# Shaping an antibody against Listeria grayi FliJ

A lone tyrosine supplies the only aromatic ring in the helical site considered here, on the flagellar FliJ protein of Listeria grayi. The binder is an antibody Fv.

Target: MEQLEVINCGLGDLAEKQDHVTKAYRRNENTRAALEEHNFQRERLFQELKETFQTGEMSVSLDELNFETRRYGQQLREKLLESEQQLKKRRRTLEEQEEELYRKRRKAAEEAR

Starting design: VH: EVQLQESGPSLVKPSQTLSLTCSVTGDSITKDELSWIRKFPGNKLEYMGYIDDEGSTGYHPSLKSRISITRDTSKNQYYLQLNSVTTEDTATYYCASDNLPVWGAGTTVTVSS VL: DIVLTQSPATLSVTPGDSVSLSCRASQSIRHRLHWYQQKSHESPRLLIKYVFKLVSGIPSRFSGSGSGTDFTLSINSVETEDFGMYFCQQIYQAHVTFGGGTKLEIK

Predicted structure:
Amino acid sequence: MEQLEVINCGLGDLAEKQDHVTKAYRRNENTRAALEEHNFQRERLFQELKETFQTGEMSVSLDELNFETRRYGQQLREKLLESEQQLKKRRRTLEEQEEELYRKRRKAAEEAR
Amino acid sequence: EVQLQESGPSLVKPSQTLSLTCSVTGDSITKDELSWIRKFPGNKLEYMGYIDDEGSTGYHPSLKSRISITRDTSKNQYYLQLNSVTTEDTATYYCASDNLPVWGAGTTVTVSS
Amino acid sequence: DIVLTQSPATLSVTPGDSVSLSCRASQSIRHRLHWYQQKSHESPRLLIKYVFKLVSGIPSRFSGSGSGTDFTLSINSVETEDFGMYFCQQIYQAHVTFGGGTKLEIK
Repeated sequence: MEQLEVINCGLGDLAEKQDHVTKAYRRNENTRAALEEHNFQRERLFQELKETFQTGEMSVSLDELNFETRRYGQQLREKLLESEQQLKKRRRTLEEQEEELYRKRRKAAEEAR
Repeated sequence: EVQLQESGPSLVKPSQTLSLTCSVTGDSITKDELSWIRKFPGNKLEYMGYIDDEGSTGYHPSLKSRISITRDTSKNQYYLQLNSVTTEDTATYYCASDNLPVWGAGTTVTVSS
Repeated sequence: DIVLTQSPATLSVTPGDSVSLSCRASQSIRHRLHWYQQKSHESPRLLIKYVFKLVSGIPSRFSGSGSGTDFTLSINSVETEDFGMYFCQQIYQAHVTFGGGTKLEIK
């Protein structure tokens, strides 16, 4: 197999990995948007309920549920941020590998002339 | 073996909503992205949008205000809605999977008074 | 939008000829270009992914080359079954676009 053919195959394989990362990044963004819309609607609902049940056992239960739901939402936000940072790191690594393969490809093309 | 088949009306009046179904047979593609593509008279292809394996969508910017792509995984069906159609929406409509690049046979939709 | 310009618009050849179809991008798309074939009354069929990667089941007479902005689909010894439309597709941006197509027809 010629050196250029090996490098070209590597570029194709790398492109598939980069597309996977791009799709994962897109899913992370979509999940974050959905989470924020859900949190917005949930906060509205809890405010309406708190205005209805200002005292008593129901008021306490609503506060506890709102606290727990906010905590789960925050945990998910943190995981989405961590995932985003890992995807950015992987994207940078794949970009570095791409630059390396292009450098090798240019050198191989010059030597074949 | 996966097969895709588009179905829906062949004639739609201007200002109405175009609704198409992509039925998947042979195997499930719930782990794949499903895309809608259309081919205008004159052989111009346009990528309309996709729905991914988690149900998240992405749309062509020129269509974003009037397109909706959805799915029903229990029926193994995917749907396209295009609101407020004009004669410029006359085209052959295709659904396609990304992972096994399989295209449906296409369905021709004419938008006419 | 990234514009893909295919040339020639029509290419008339005799079976057995070898041909090259051009796709030129309005900006660099590196190697994120696919090639499709569409015969009359059929759906598009993916031939080549990422400029170079021949799809399983596609005859080895098809090959791709190029990078950046200039790309070529080559068919070595055209067969009668190869006549039809050929499209390039860029997947560099989320806003996917197609070329205008090249019609390969019998001379």

Every structure and outcome here comes from computer prediction, and none has been confirmed by experiment. Residues are numbered sequentially along each chain, not by an antibody scheme. Each mutant is compared with the template, the best design so far.

1. Problem: What follows from heavy-chain E to D at position 33 (CDR-H1) and D to N at position 53 (CDR-H2)? Solution: Computed binding holds level, and the template stays. One acid is shortened and another neutralized, but neither design docks reliably enough to show what they touch.

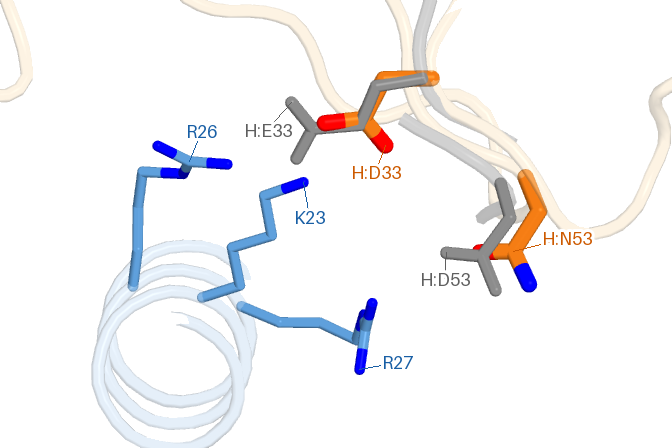
Heavy-chain E to D at 33 and D to N at 53 near target K23, R26 and R27, with old side chains gray, new ones orange and target residues blue. Throughout, dashed lines are the polar contacts of just the one model drawn; the discussion ignores those that don't recur across predictions.

2. Problem: What about light-chain R to I at position 32 (CDR-L1) and Y to L at position 50 (CDR-L2)? Solution: Computed binding goes down. Both swaps trade hydrogen-bonding side chains for plain hydrocarbon, though without a dependable pose the cause is unknown.

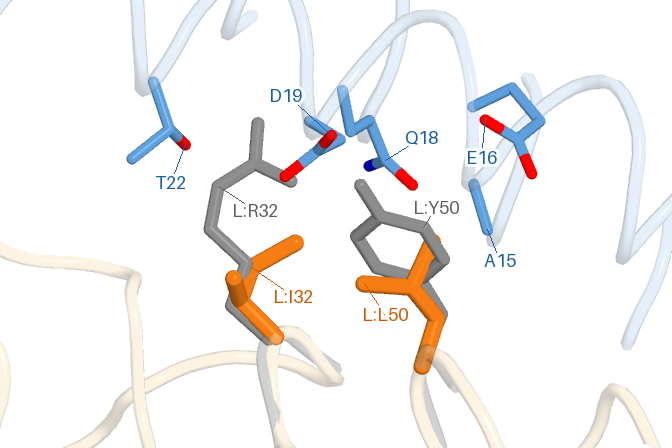
Light-chain R to I at 32 and Y to L at 50 near target A15, E16, Q18 and D19, with the old binder laid onto the new pose.

3. Problem: How does heavy-chain D to S at position 52 (CDR-H2) fare with light-chain I to F at position 91 (CDR-L3)? Solution: Computed binding hardly moves, so neither swap is kept. Heavy-chain S52 finds no lasting partner and light-chain F91 only grazes target D19, which suggests they have little to offer.

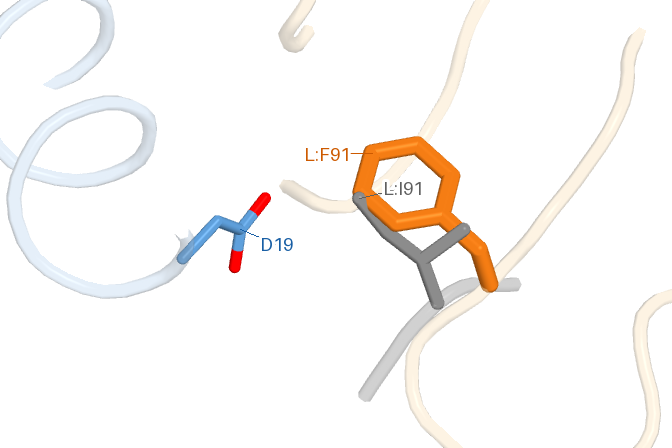
Light-chain I to F at 91 beside target D19.

4. Problem: What comes of heavy-chain S to E at position 56 (CDR-H2) and D to Q at position 98 (CDR-H3)? Solution: Down goes computed binding. One loop gains a negative charge and another loses one, but both designs are placed too uncertainly for contacts to explain the result.

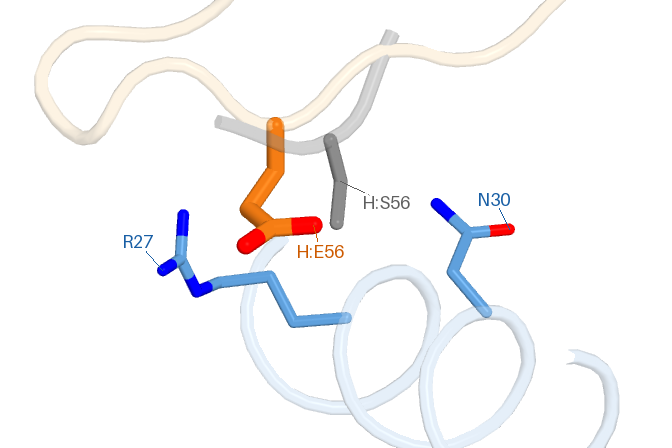
Heavy-chain S to E at 56 near target R27 and N30.

5. Problem: What happens with heavy-chain S to G at position 56 and light-chain H to F at position 31 (CDR-L1)? Solution: Computed binding goes up sharply, and this mutant becomes the template. Light-chain F31 rests against target L11, E98 and the tyrosine, Y102, while heavy-chain G56 brushes target N30. The ring plausibly supplies a hydrophobic anchor, and glycine may let its loop settle, but neither swap can be credited alone.

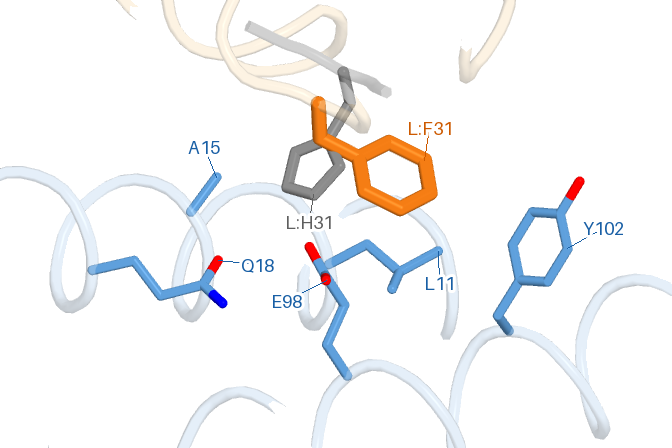
Light-chain H to F at 31 among target L11, A15, Q18, E98 and Y102.

6. Problem: Where do light-chain R to H at position 32 and F to V at position 52 (CDR-L2) lead? Solution: Computed binding goes up, and both swaps are kept. Light-chain R32 lies against target A15, Q18 and D19, with a salt bridge to D19 and a hydrogen bond to T22. Histidine keeps the A15 contact and hydrogen-bonds to Q18. At light-chain 52, packing against target N8 gives way to light touches on N8, C9 and G12. Light-chain F31 leaves target E98 and Y102 for N8, and light-chain framework S67 gains a hydrogen bond to target R105. Smaller side chains may let the chain seat better, outweighing the lost bridge.

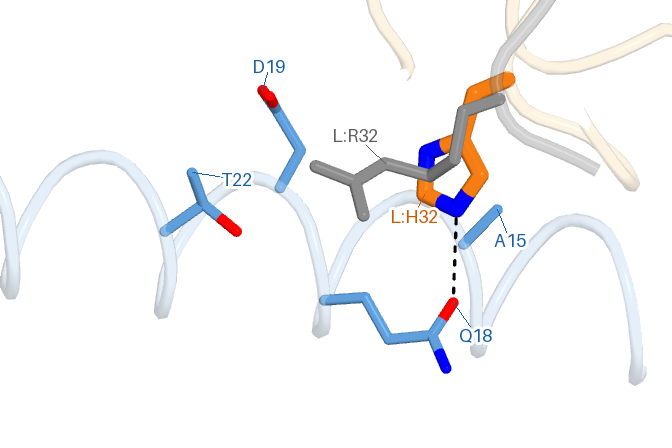
Light-chain R to H at 32 with target A15, Q18, D19 and T22.

7. Problem: What is the effect of light-chain F to Y at position 31 and K to N at position 53 (CDR-L2)? Solution: Computed binding goes far down. The ring moves from target N8 and L11 to E98 and Y102. Light-chain N53 contacts target L11 and the G12 backbone, but lacks lysine's salt bridges to D13 and E16. Hydrogen bonds to target N30, T31 and R105 also vanish, although heavy-chain D52 gains a bridge to target R27. Lost charge pairing and the displaced ring may both contribute.

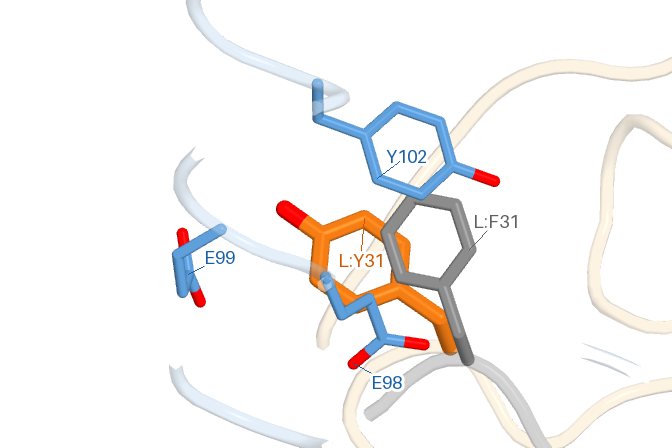
Light-chain F to Y at 31 near target E98, E99 and Y102, with the old binder laid onto the new pose.

8. Problem: How about heavy-chain E to N at position 54 (CDR-H2) with light-chain H to P at position 95 (CDR-L3)? Solution: This pair sends computed binding up and joins the template. The contacts hardly explain it. Heavy-chain 54 hydrogen-bonds to target T31 either way, and light-chain 95 has no stable contact before or after. Light-chain V52 does settle against target N8, and proline might stiffen its loop.

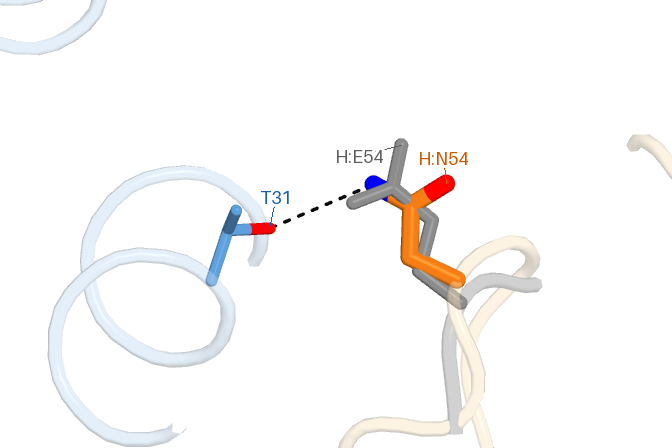
Heavy-chain E to N at 54 beside target T31.

9. Problem: What do heavy-chain E to A at position 33 and light-chain K to S at position 53 do? Solution: Computed binding goes down steeply, and the mutant has no reliable placement. In the template, heavy-chain E33 forms a salt bridge with target R26, and light-chain K53 with target D13 and E16. Short neutral side chains cannot replace these pairings, a likely cause, though their shares cannot be separated.

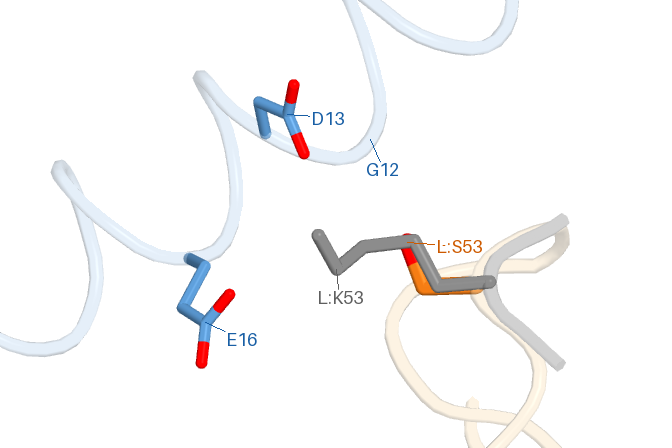
Light-chain K to S at 53 near target G12, D13 and E16, with the mutant laid onto the template's pose.

10. Problem: What results from heavy-chain D to I at position 53 and D to N at position 98? Solution: Computed binding is about unchanged, and the template stands. The aspartates form salt bridges with target R27 and K23, respectively. Isoleucine instead leans on R27 and asparagine hydrogen-bonds to K23, perhaps an even exchange.

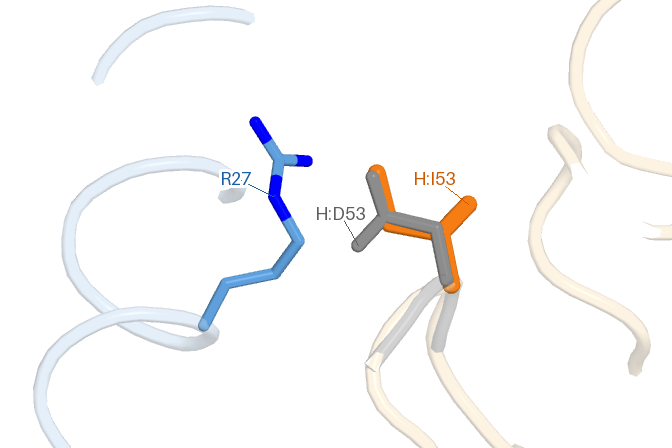
Heavy-chain D to I at 53 beside target R27.

11. Problem: And heavy-chain D to Y at position 53 with D to F at position 98? Solution: Again computed binding stays level, and nothing carries forward. Tyrosine lies along target R27 and hydrogen-bonds to it, while phenylalanine presses on target K23. Arginine and lysine have long hydrocarbon stems, so packing may compensate for the lost salt bridges.

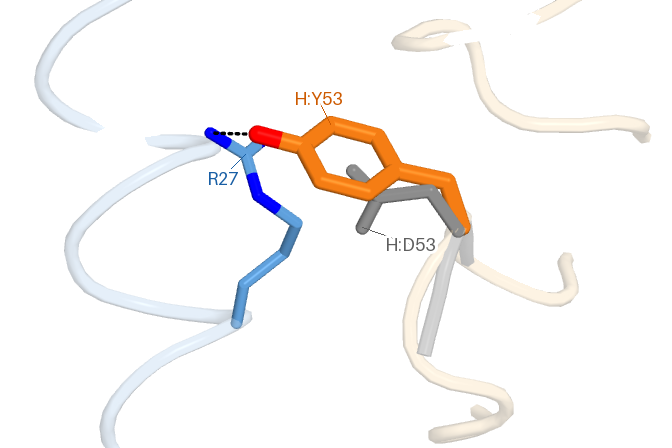
Heavy-chain D to Y at 53 beside target R27.

12. Problem: How do heavy-chain Y to G at position 50 and G to Q at position 56, both in CDR-H2, play out? Solution: They bring computed binding down. Heavy-chain Y50 lies against target R26 and hydrogen-bonds to R26 and N30, whereas glycine holds neither. Heavy-chain Q56 meets target N30 more fully, but packing elsewhere on target N8, D19 and R27 is lost. Removing the ring may loosen the wider interface.

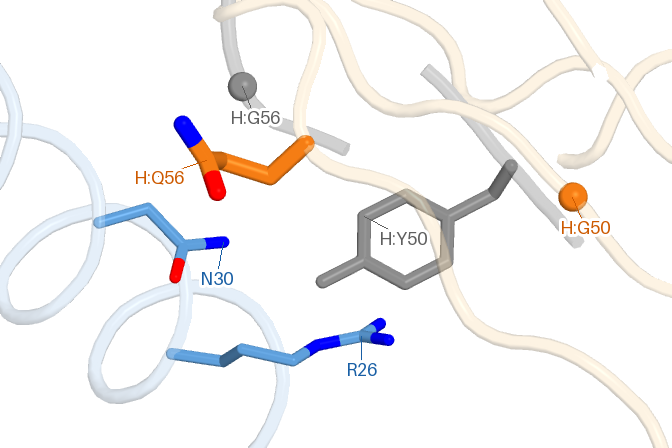
Heavy-chain Y to G at 50 and G to Q at 56 with target R26 and N30.

13. Problem: What follows from light-chain Y to K at position 50 and V to H at position 52? Solution: Computed binding goes down a long way, leaving no trustworthy pose. In the template, light-chain Y50 spans target G12, A15, E16 and D19 and hydrogen-bonds to D19, while light-chain V52 meets target N8. Despite the nearby acids, flexible lysine may be a poor substitute for a flat ring, and histidine may also fit badly.

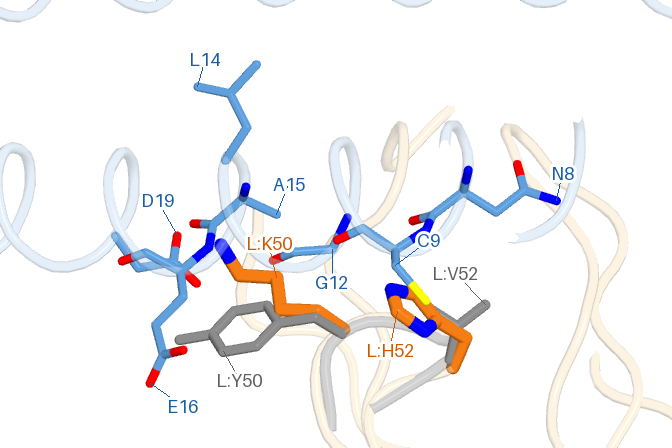
Light-chain Y to K at 50 and V to H at 52 near target N8, G12, A15, E16 and D19, with the mutant laid onto the template's pose.

14. Problem: What about light-chain Y to W at position 50 and I to W at position 91? Solution: Computed binding goes down. Light-chain W50 covers the same residues as tyrosine but drops the hydrogen bond to target D19. Light-chain 91 also shifts from target D19 to K23, so a looser hold on D19 is a reasonable explanation.

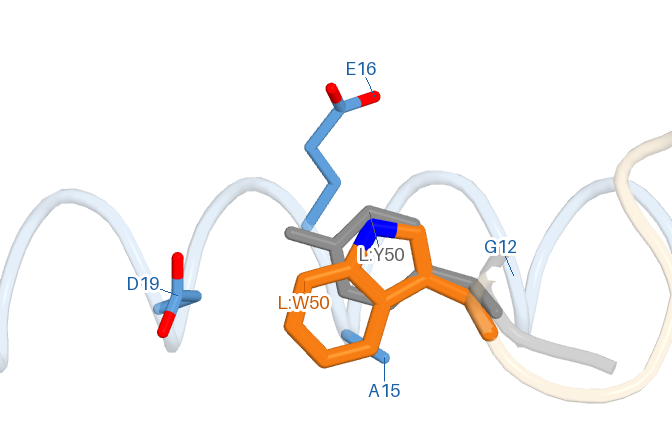
Light-chain Y to W at 50 with target G12, A15, E16 and D19.

15. Problem: What comes of heavy-chain D to T at position 53 and D to T at position 98? Solution: No real change appears in computed binding, and the template is retained. The threonines only skim target R27 and K23, while heavy-chain N54 picks up contact with target R27. These salt bridges therefore seem dispensable.

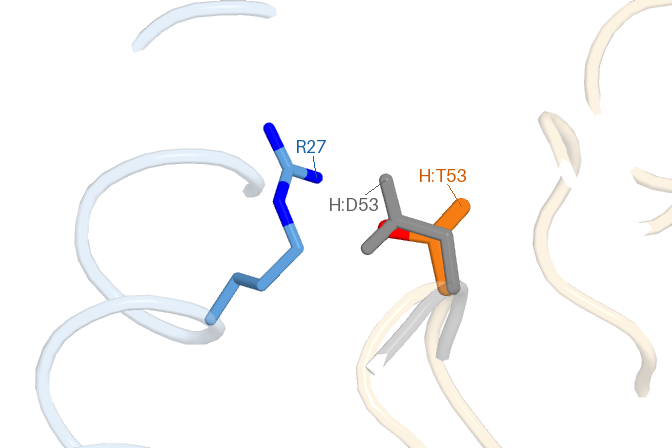
Heavy-chain D to T at 53 beside target R27.

16. Problem: How does light-chain F to L at position 31 fare with Y to W at position 50? Solution: Computed binding goes down heavily. Leucine keeps target L11 but loses N8, and tryptophan again lacks the hydrogen bond to target D19. Light-chain H32 releases target A15 and Q18, and light-chain R30 stops packing against target E98. The drop exceeds that of mutant 14, hinting that phenylalanine helps position CDR-L1, though the comparison does not isolate it.

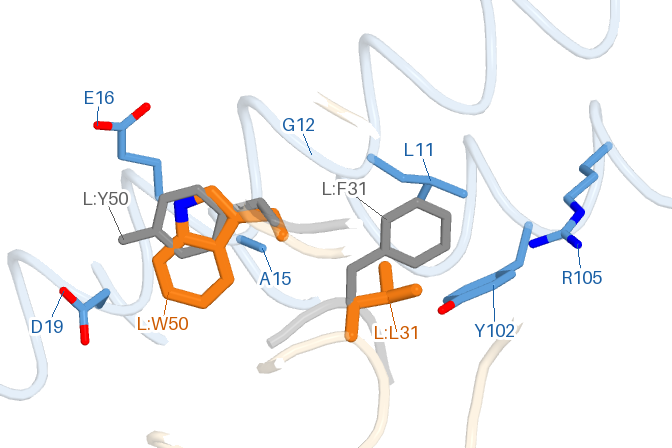
Light-chain F to L at 31 and Y to W at 50 with target L11, G12, A15, E16, D19 and Y102.

The best design is mutant 8, whose computed binding is far above the start's. It carries the new heavy-chain N54 and G56 and light-chain F31, H32, V52 and P95.

Final design: VH: EVQLQESGPSLVKPSQTLSLTCSVTGDSITKDELSWIRKFPGNKLEYMGYIDDNGGTGYHPSLKSRISITRDTSKNQYYLQLNSVTTEDTATYYCASDNLPVWGAGTTVTVSS VL: DIVLTQSPATLSVTPGDSVSLSCRASQSIRFHLHWYQQKSHESPRLLIKYVVKLVSGIPSRFSGSGSGTDFTLSINSVETEDFGMYFCQQIYQAPVTFGGGTKLEIK

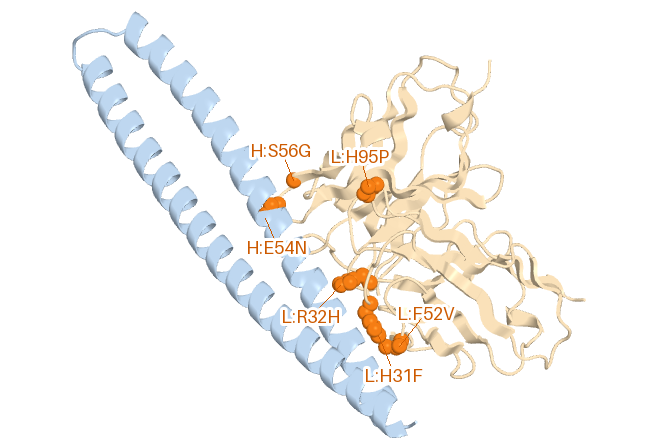
The whole final complex, with the target pale blue, the binder pale orange and side chains that differ from the start as orange spheres.

The predictions favor aromatic packing along the target's helical surface, flanked by complementary charges. That means light-chain F31 against target N8 and L11, light-chain Y50 covering target G12 and A15 while hydrogen-bonding to D19, and a positive light-chain K53 for target D13 and E16. Modestly sized residues suit light-chain 32 and 52. Farther along, target R26 is met by acidic heavy-chain E33 and aromatic heavy-chain Y50, with a glycine at heavy-chain 56 nearby. Heavy-chain 53 and 98 tolerate varied side chains despite their salt bridges.

Because the swaps come in pairs, each preference is an inference. With that caution, the predictions advise against replacing either chain's Y50 or light-chain F31, neutralizing heavy-chain E33 or light-chain K53, and putting a long side chain at heavy-chain 56.